Design review of a minibinder against a Solirubrobacter thiamine pyrophosphate-binding protein

A glycine, the one amino acid without a side chain, sits on a helix at the heart of this site, among tyrosines and small alanines. The target is a thiamine pyrophosphate-binding protein from Solirubrobacter, possibly a single domain of it, and the binder is a 65-residue miniprotein.

Target sequence: MSWQHELADAFVDAGVEVAAWVPDKRLAPIGERLVARGLTLRTLTREEECFGYAAGYRAAGGMPLVLLQCSGLGNSLNAIGSLVIPYGFGFPAVLSMRGTLGERNPSQMPLGRTTAGILDLLGVQPFSLAAGGDAARMARGAVATAEGARVLAPIILESALELT

Starting binder sequence: MLEKIELDKGRVLFLFEGIGYYLVIIFDKIKKDVLKIVKAPKTDDKEIEIKVEVDGKVYKVTVKQ

All structures here are computed, and every effect comes from comparing predicted interfaces, with nothing measured.

The glycine is target G56. In the starting design, which serves as the first lead, binder I25 rests on it, and binder F14, F16 and F27 cover the nearby target residues Y57, A59, A60, L83, Y87 and F89. Binder M1 also leans on target Y87, and the backbone of binder E17 hydrogen-bonds to it. Binder I19 and Y21 meet the target around N78 and S82. The binder's fourth strand, carrying K32, D33, V34, I37 and K39, runs past target Y53 and Y57 and forms salt bridges with target R42 and E48. Both chains have an E17, and all edits refer to the binder.

After Y21R+K32R, the binder is predicted to hold the target far more loosely than the current lead does. Binder Y21 packs on target N78, whereas R21 only grazes target Y87. Binder R32 pairs with target E17, packs on target Y57 and hydrogen-bonds to it and to Y53. The pose shifts, however, and despite new contacts elsewhere, binder M1 and E17 lose target Y87 and binder F16 loses target L83. The cost cannot be assigned to either edit alone.

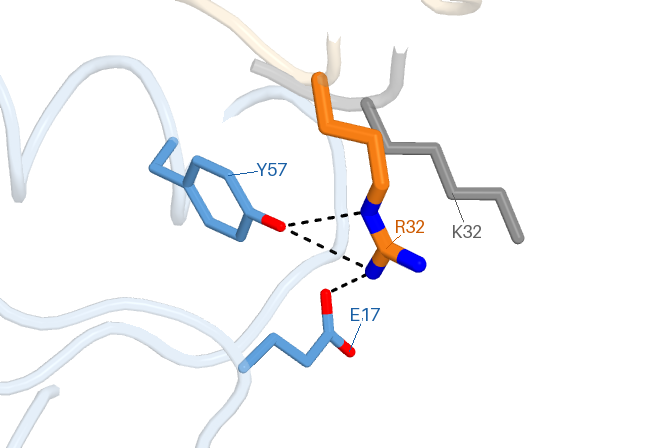
K32R beside target E17 and Y57, with the old side chain gray, the new one orange and target residues blue. Dashes in these pictures mark polar contacts in a single prediction; a bond that most other predictions lack is treated as absent in the text.

With F16Y+D33S in place, the binder is predicted to underperform the current lead badly. Binder F16 sits among target A59, L83, Y87 and F89, while binder D33 forms a salt bridge with target R42 and a hydrogen bond with Y53. The variant has no reliable pose. A hydroxyl in a greasy pocket and a lost charge are both plausible causes.

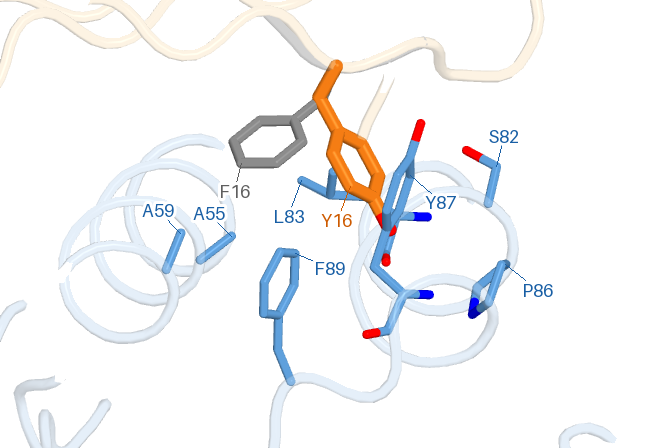
F16Y laid onto the earlier pose, near target A59, L83, Y87 and F89.

I25V is predicted to make the binder more potent than the current lead. Valine packs on target G56 as isoleucine does, and binder V34 now reaches target Y57. A glycine leaves the helix backbone exposed, so a side chain shorter by one carbon may let the binder's sheet settle closer. This variant becomes the current lead.

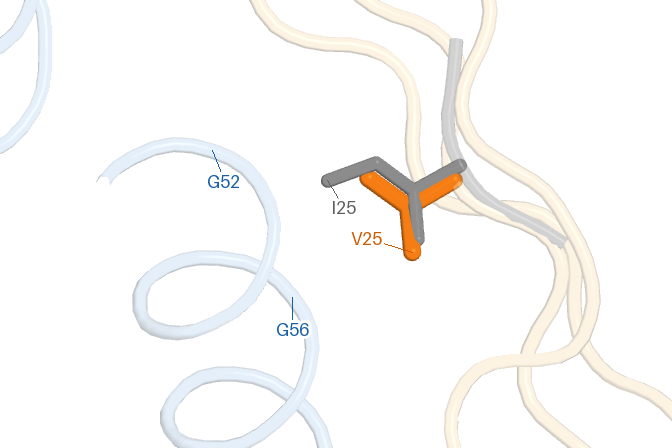
I25V opposite target G52 and G56.

The calculations indicate that G18L strongly disfavors complex formation. Binder G18 only brushes target S82 and L83, and with leucine there the model cannot place the binder with confidence. In this lead, the end of the second strand may be unable to accommodate a large side chain.

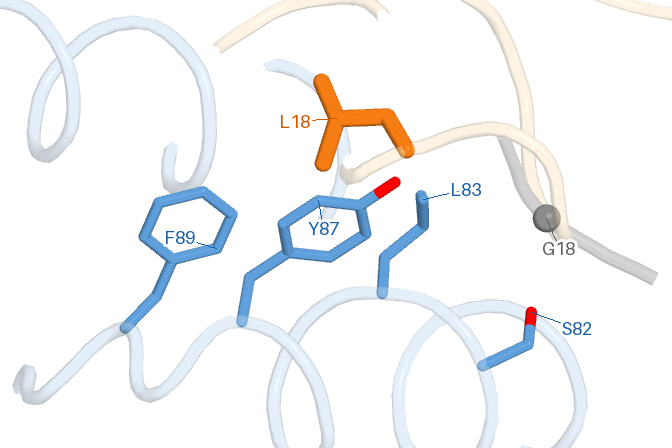
G18L laid onto the earlier pose, near target S82, L83, Y87 and F89.

After G18L+K32R, the modelled grip is much looser than the current lead's. In the lead, binder K32 has a salt bridge with target E17 and a backbone hydrogen bond to target Y57, but the variant has no dependable pose. Since G18L does this by itself, the result shows only that arginine does not rescue it.

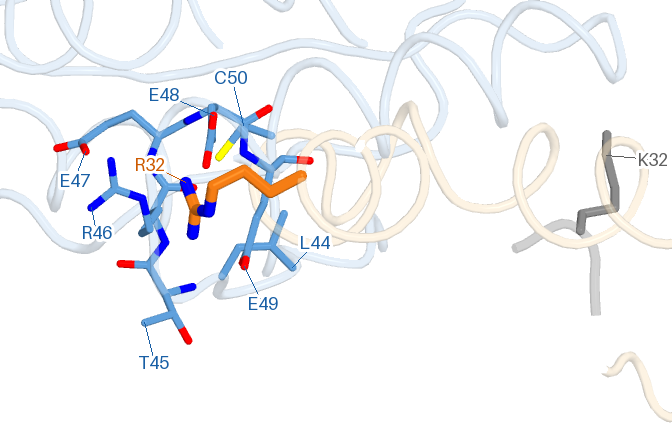
K32R laid onto the earlier pose, with target L44 through C50 drawn.

With E17D+G18L in place, the binder is expected to fall far short of the current lead. Binder E17 normally bonds to target Y87 through its backbone, which aspartate could also do, but no trustworthy pose emerges. L18 is again enough to account for the loss.

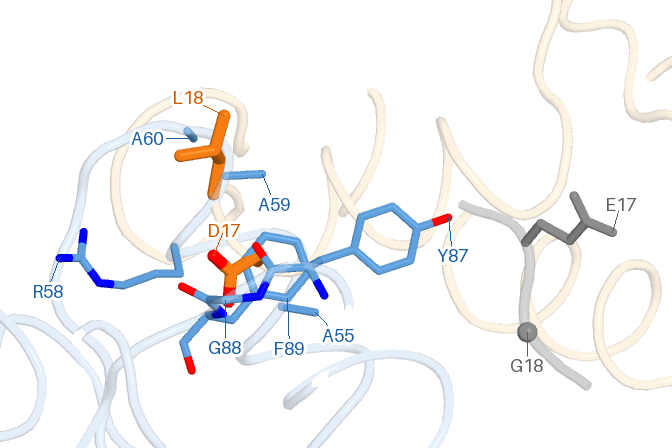
G18L and E17D laid onto the earlier pose, near target A59, Y87 and F89.

V24L should, by prediction, leave the binder about as potent as the current lead. Neither residue keeps a lasting contact with the target. Side chains alternate along a strand, so with binder V25 facing the target, position 24 probably points away. The edit is not kept.

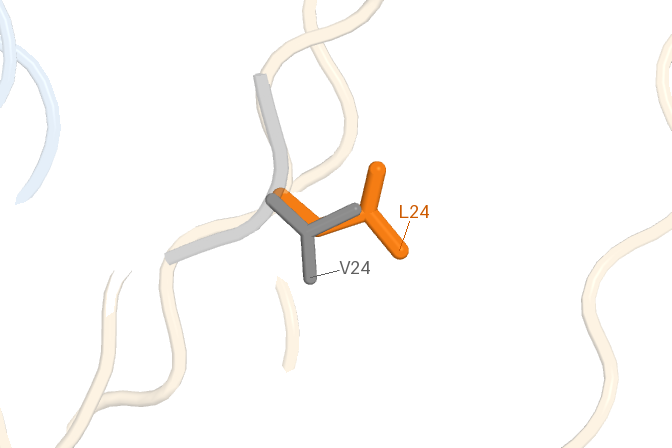
V24L, with no target residue close enough to be drawn.

In the calculations, V34A weighs heavily against complex formation. Binder V34 packs on both target Y53 and Y57. Alanine keeps Y53 and makes a backbone hydrogen bond to target R42, but it no longer reaches Y57, and binder K32 loses its backbone bond to that tyrosine too. Valine's branches appear to hold this strand against both rings.

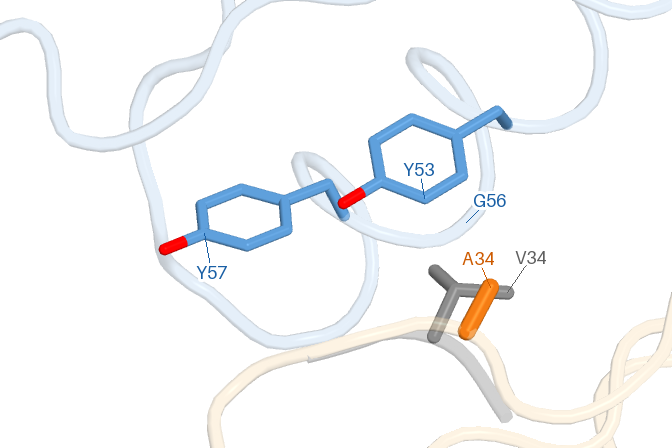
V34A beside target Y53, G56 and Y57.

After E17Y+V25T, the binder is predicted to hold on far more weakly than the current lead. Binder E17 bonds to target Y87 and V25 covers target G56, and the variant yields no settled pose. Threonine has valine's shape but brings a hydroxyl to a close nonpolar contact, while tyrosine adds bulk at position 17. Either could be responsible.

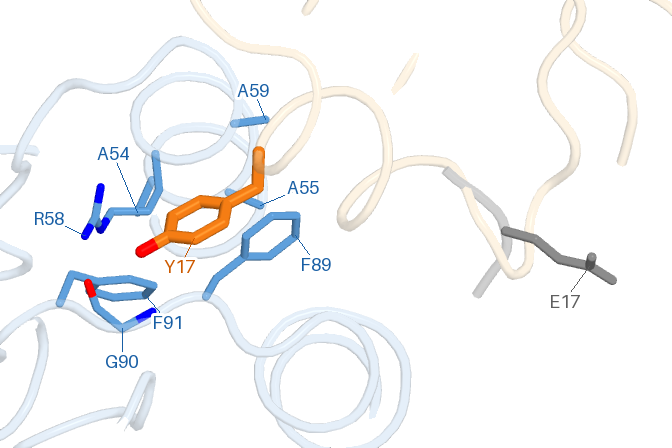
E17Y laid onto the earlier pose, near target R58, A59 and F89.

With Y21I+V34F in place, the modelled binder trails the current lead by a wide margin. In the lead, binder Y21 packs on target N78 and L83, and binder V34 on target Y53 and Y57. The variant cannot be placed reliably. Phenylalanine may crowd the tyrosines, or isoleucine may be a poor substitute for the ring at 21.

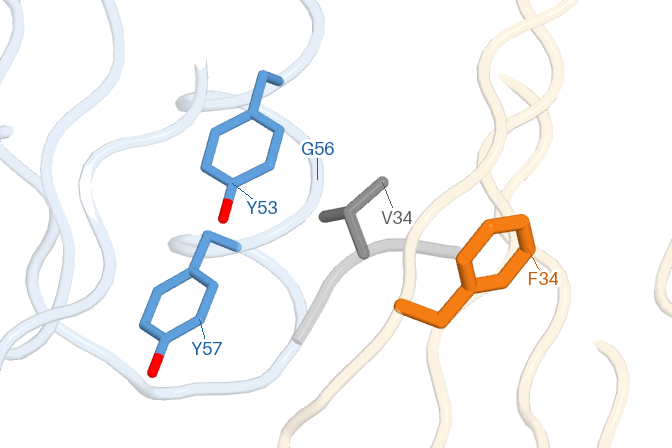
V34F laid onto the earlier pose, beside target Y53, G56 and Y57.

I37M is predicted to render the binder much less potent than the current lead. Binder I37 packs on target Y53, and this single edit leaves no convincing pose. Methionine is also hydrophobic, but it is flexible and unbranched, which suggests that isoleucine's firm shape matters for supporting the strand or meeting the ring.

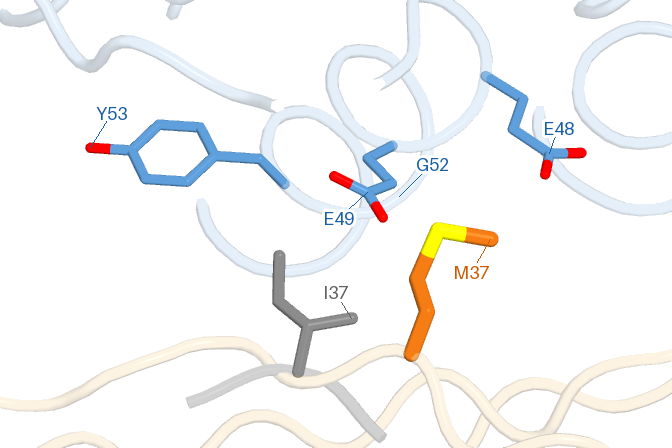
I37M laid onto the earlier pose, near target E48, E49, G52 and Y53.

The calculations show D33V strongly disfavoring the complex. Binder D33 pairs with target R42 and hydrogen-bonds to target Y53. Valine can do neither with its side chain, and the pose becomes uncertain. The carboxylate is probably important, which could also explain the earlier result with D33S.

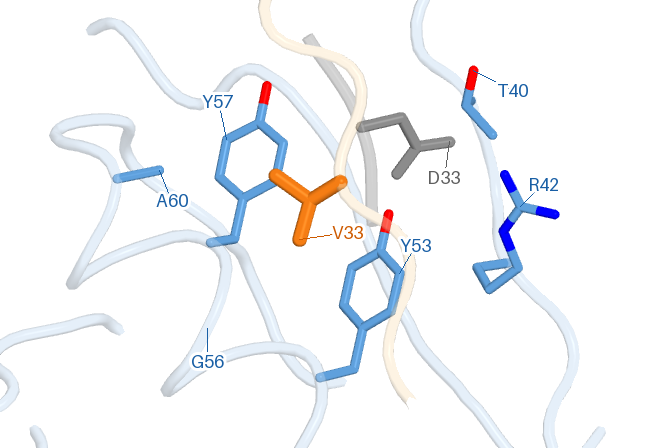
D33V laid onto the earlier pose, near target R42, Y53 and Y57.

After V25I+K46D, the predicted hold is looser than the current lead's. Isoleucine still packs on target G56, but binder V34 loses target Y57, reversing the gain seen with I25V. Position 46 has no steady target contact with either residue. The larger side chain at 25 is the likelier cause, though an effect of the charge reversal cannot be excluded.

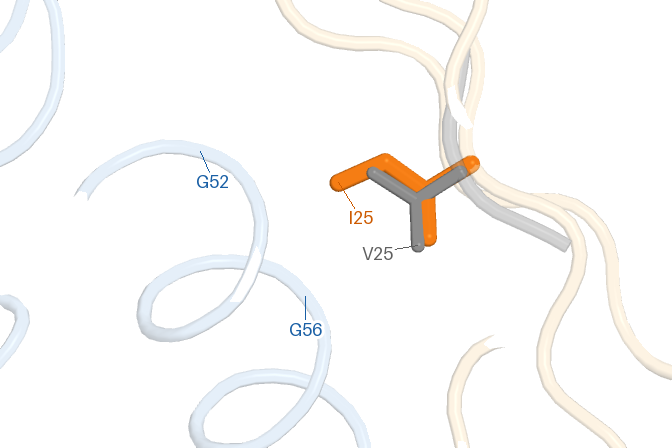
V25I opposite target G52 and G56.

With I19T+K32R in place, the binder is predicted to outperform the current lead. Binder T19 keeps the backbone hydrogen bonds to target N78 and S82 and gives up isoleucine's packing on S82. Binder R32, like lysine, pairs with target E17 and bonds through its backbone to target Y57. A small polar residue may suit the asparagine and serine better, but these contacts do not explain the gain, and neither edit can take sole credit. Both carry forward in the new current lead.

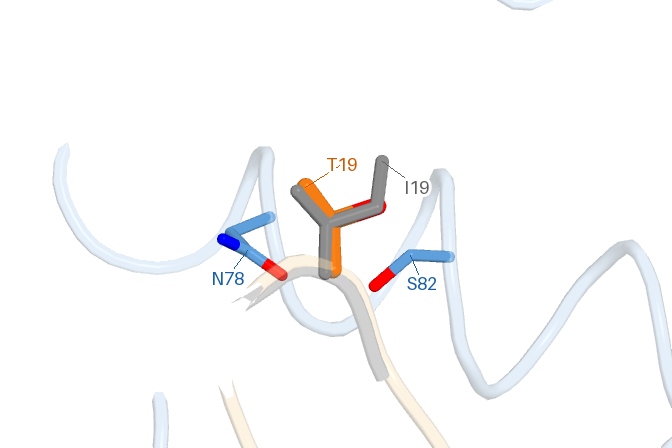
I19T beside target N78 and S82.

On this background, E17D+G18L is expected to leave potency about equal to the current lead's. Binder D17 keeps the backbone bond to target Y87, and L18 packs on target S82 and L83, where glycine only skims S82. Binder Y21 leaves target N78 and hydrogen-bonds to target E48 instead. The pair that was so costly earlier is now tolerated, but it is not kept.

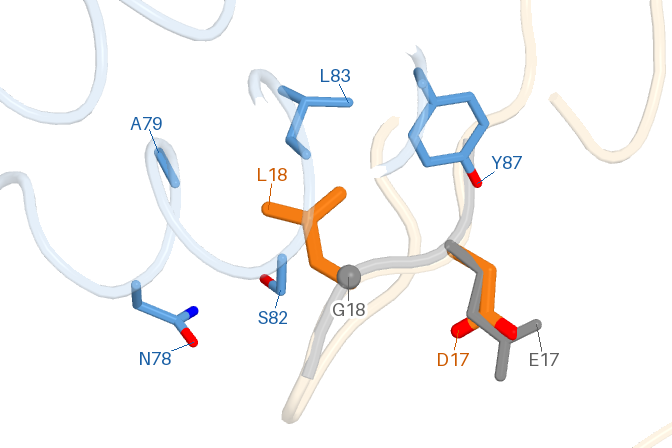
G18L and E17D near target N78, A79, S82, L83 and Y87.

The calculations find G18L+V52A roughly neutral toward complex formation. Binder L18 packs on target A79 and L83, and binder Y21 again trades target N78 for E48. Binder position 52 stays out of steady contact as either valine or alanine. The lead is unchanged.

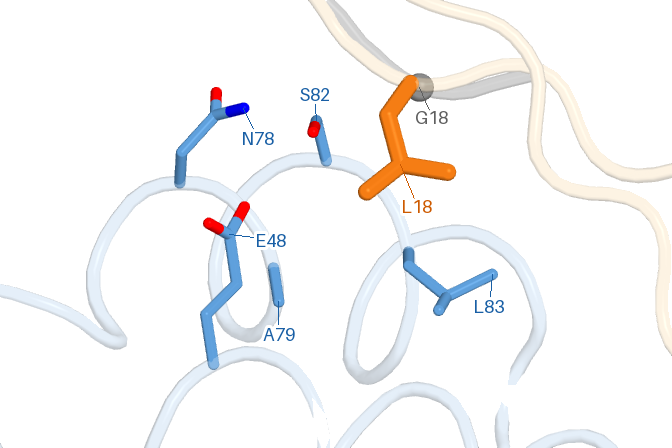
G18L near target E48, N78, A79, S82 and L83.

After G18L alone, the binder is predicted to hold on about as tightly as the current lead, which stays in place. Leucine gains packing on target A79 and L83 while binder Y21 loses its hydrogen bond and packing with target N78, and the two effects may cancel. This variant differs from the earlier G18L+K32R only in having threonine at 19, so T19 is what makes leucine tolerable here, perhaps by easing crowding in the loop.

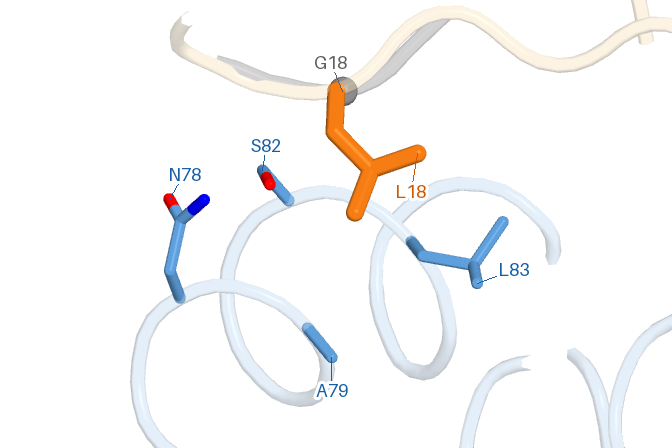
G18L near target N78, A79, S82 and L83.

With E17D in place, the binder is predicted to underperform the current lead. The backbone bond to target Y87 survives, but binder Y21 loses both its hydrogen bond and its packing with target N78. The neutral L18 variants lose these too, but they gain leucine packing that may compensate. The contacts do not reveal why shortening residue 17 disturbs Y21.

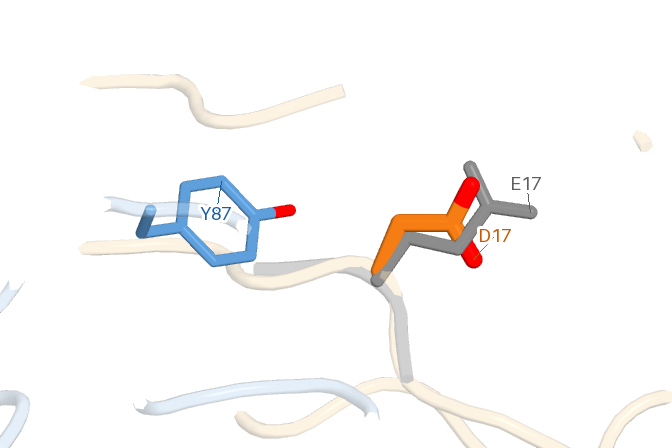
E17D beside target Y87.

The best design overall is I19T+I25V+K32R. It has a confidently modelled interface and is predicted to bind far better than the starting design.

Final binder sequence: MLEKIELDKGRVLFLFEGTGYYLVVIFDKIKRDVLKIVKAPKTDDKEIEIKVEVDGKVYKVTVKQ

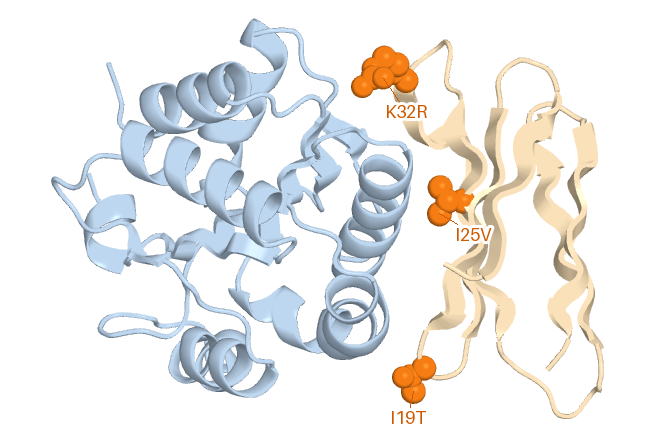
The whole final complex, with the target pale blue, the binder pale orange and the side chains that differ from the start as orange spheres.

For this target, the predictions favor a closely fitted hydrophobic sheet over the G56 helix. Binder position 25 does best as valine, with isoleucine apparently too large. Binder F14, F16 and F27 supply aromatic cover around target A59 and A60, with F16 extending to L83, Y87 and F89, although none is tested by a single edit. At target Y53 and Y57, the models prefer branched aliphatic residues, V34 and I37, and an aspartate at 33, which in the final design keeps its hydrogen bond to Y53 but not its salt bridge to R42.

At the edges, the predictions favor polar partners. Binder R32 and K39 meet target E17 and E48, and binder T19 and Y21 meet the N78 and S82 patch, with T19 and R32 supported as a pair. Binder E17 and T19 bond through their backbones, yet their side chains still matter, and glutamate is preferred to aspartate at 17. The models argue against alanine at 34, methionine at 37, valine at 33 and leucine at 18 next to I19. Even next to T19, that leucine adds contacts with no predicted gain in binding.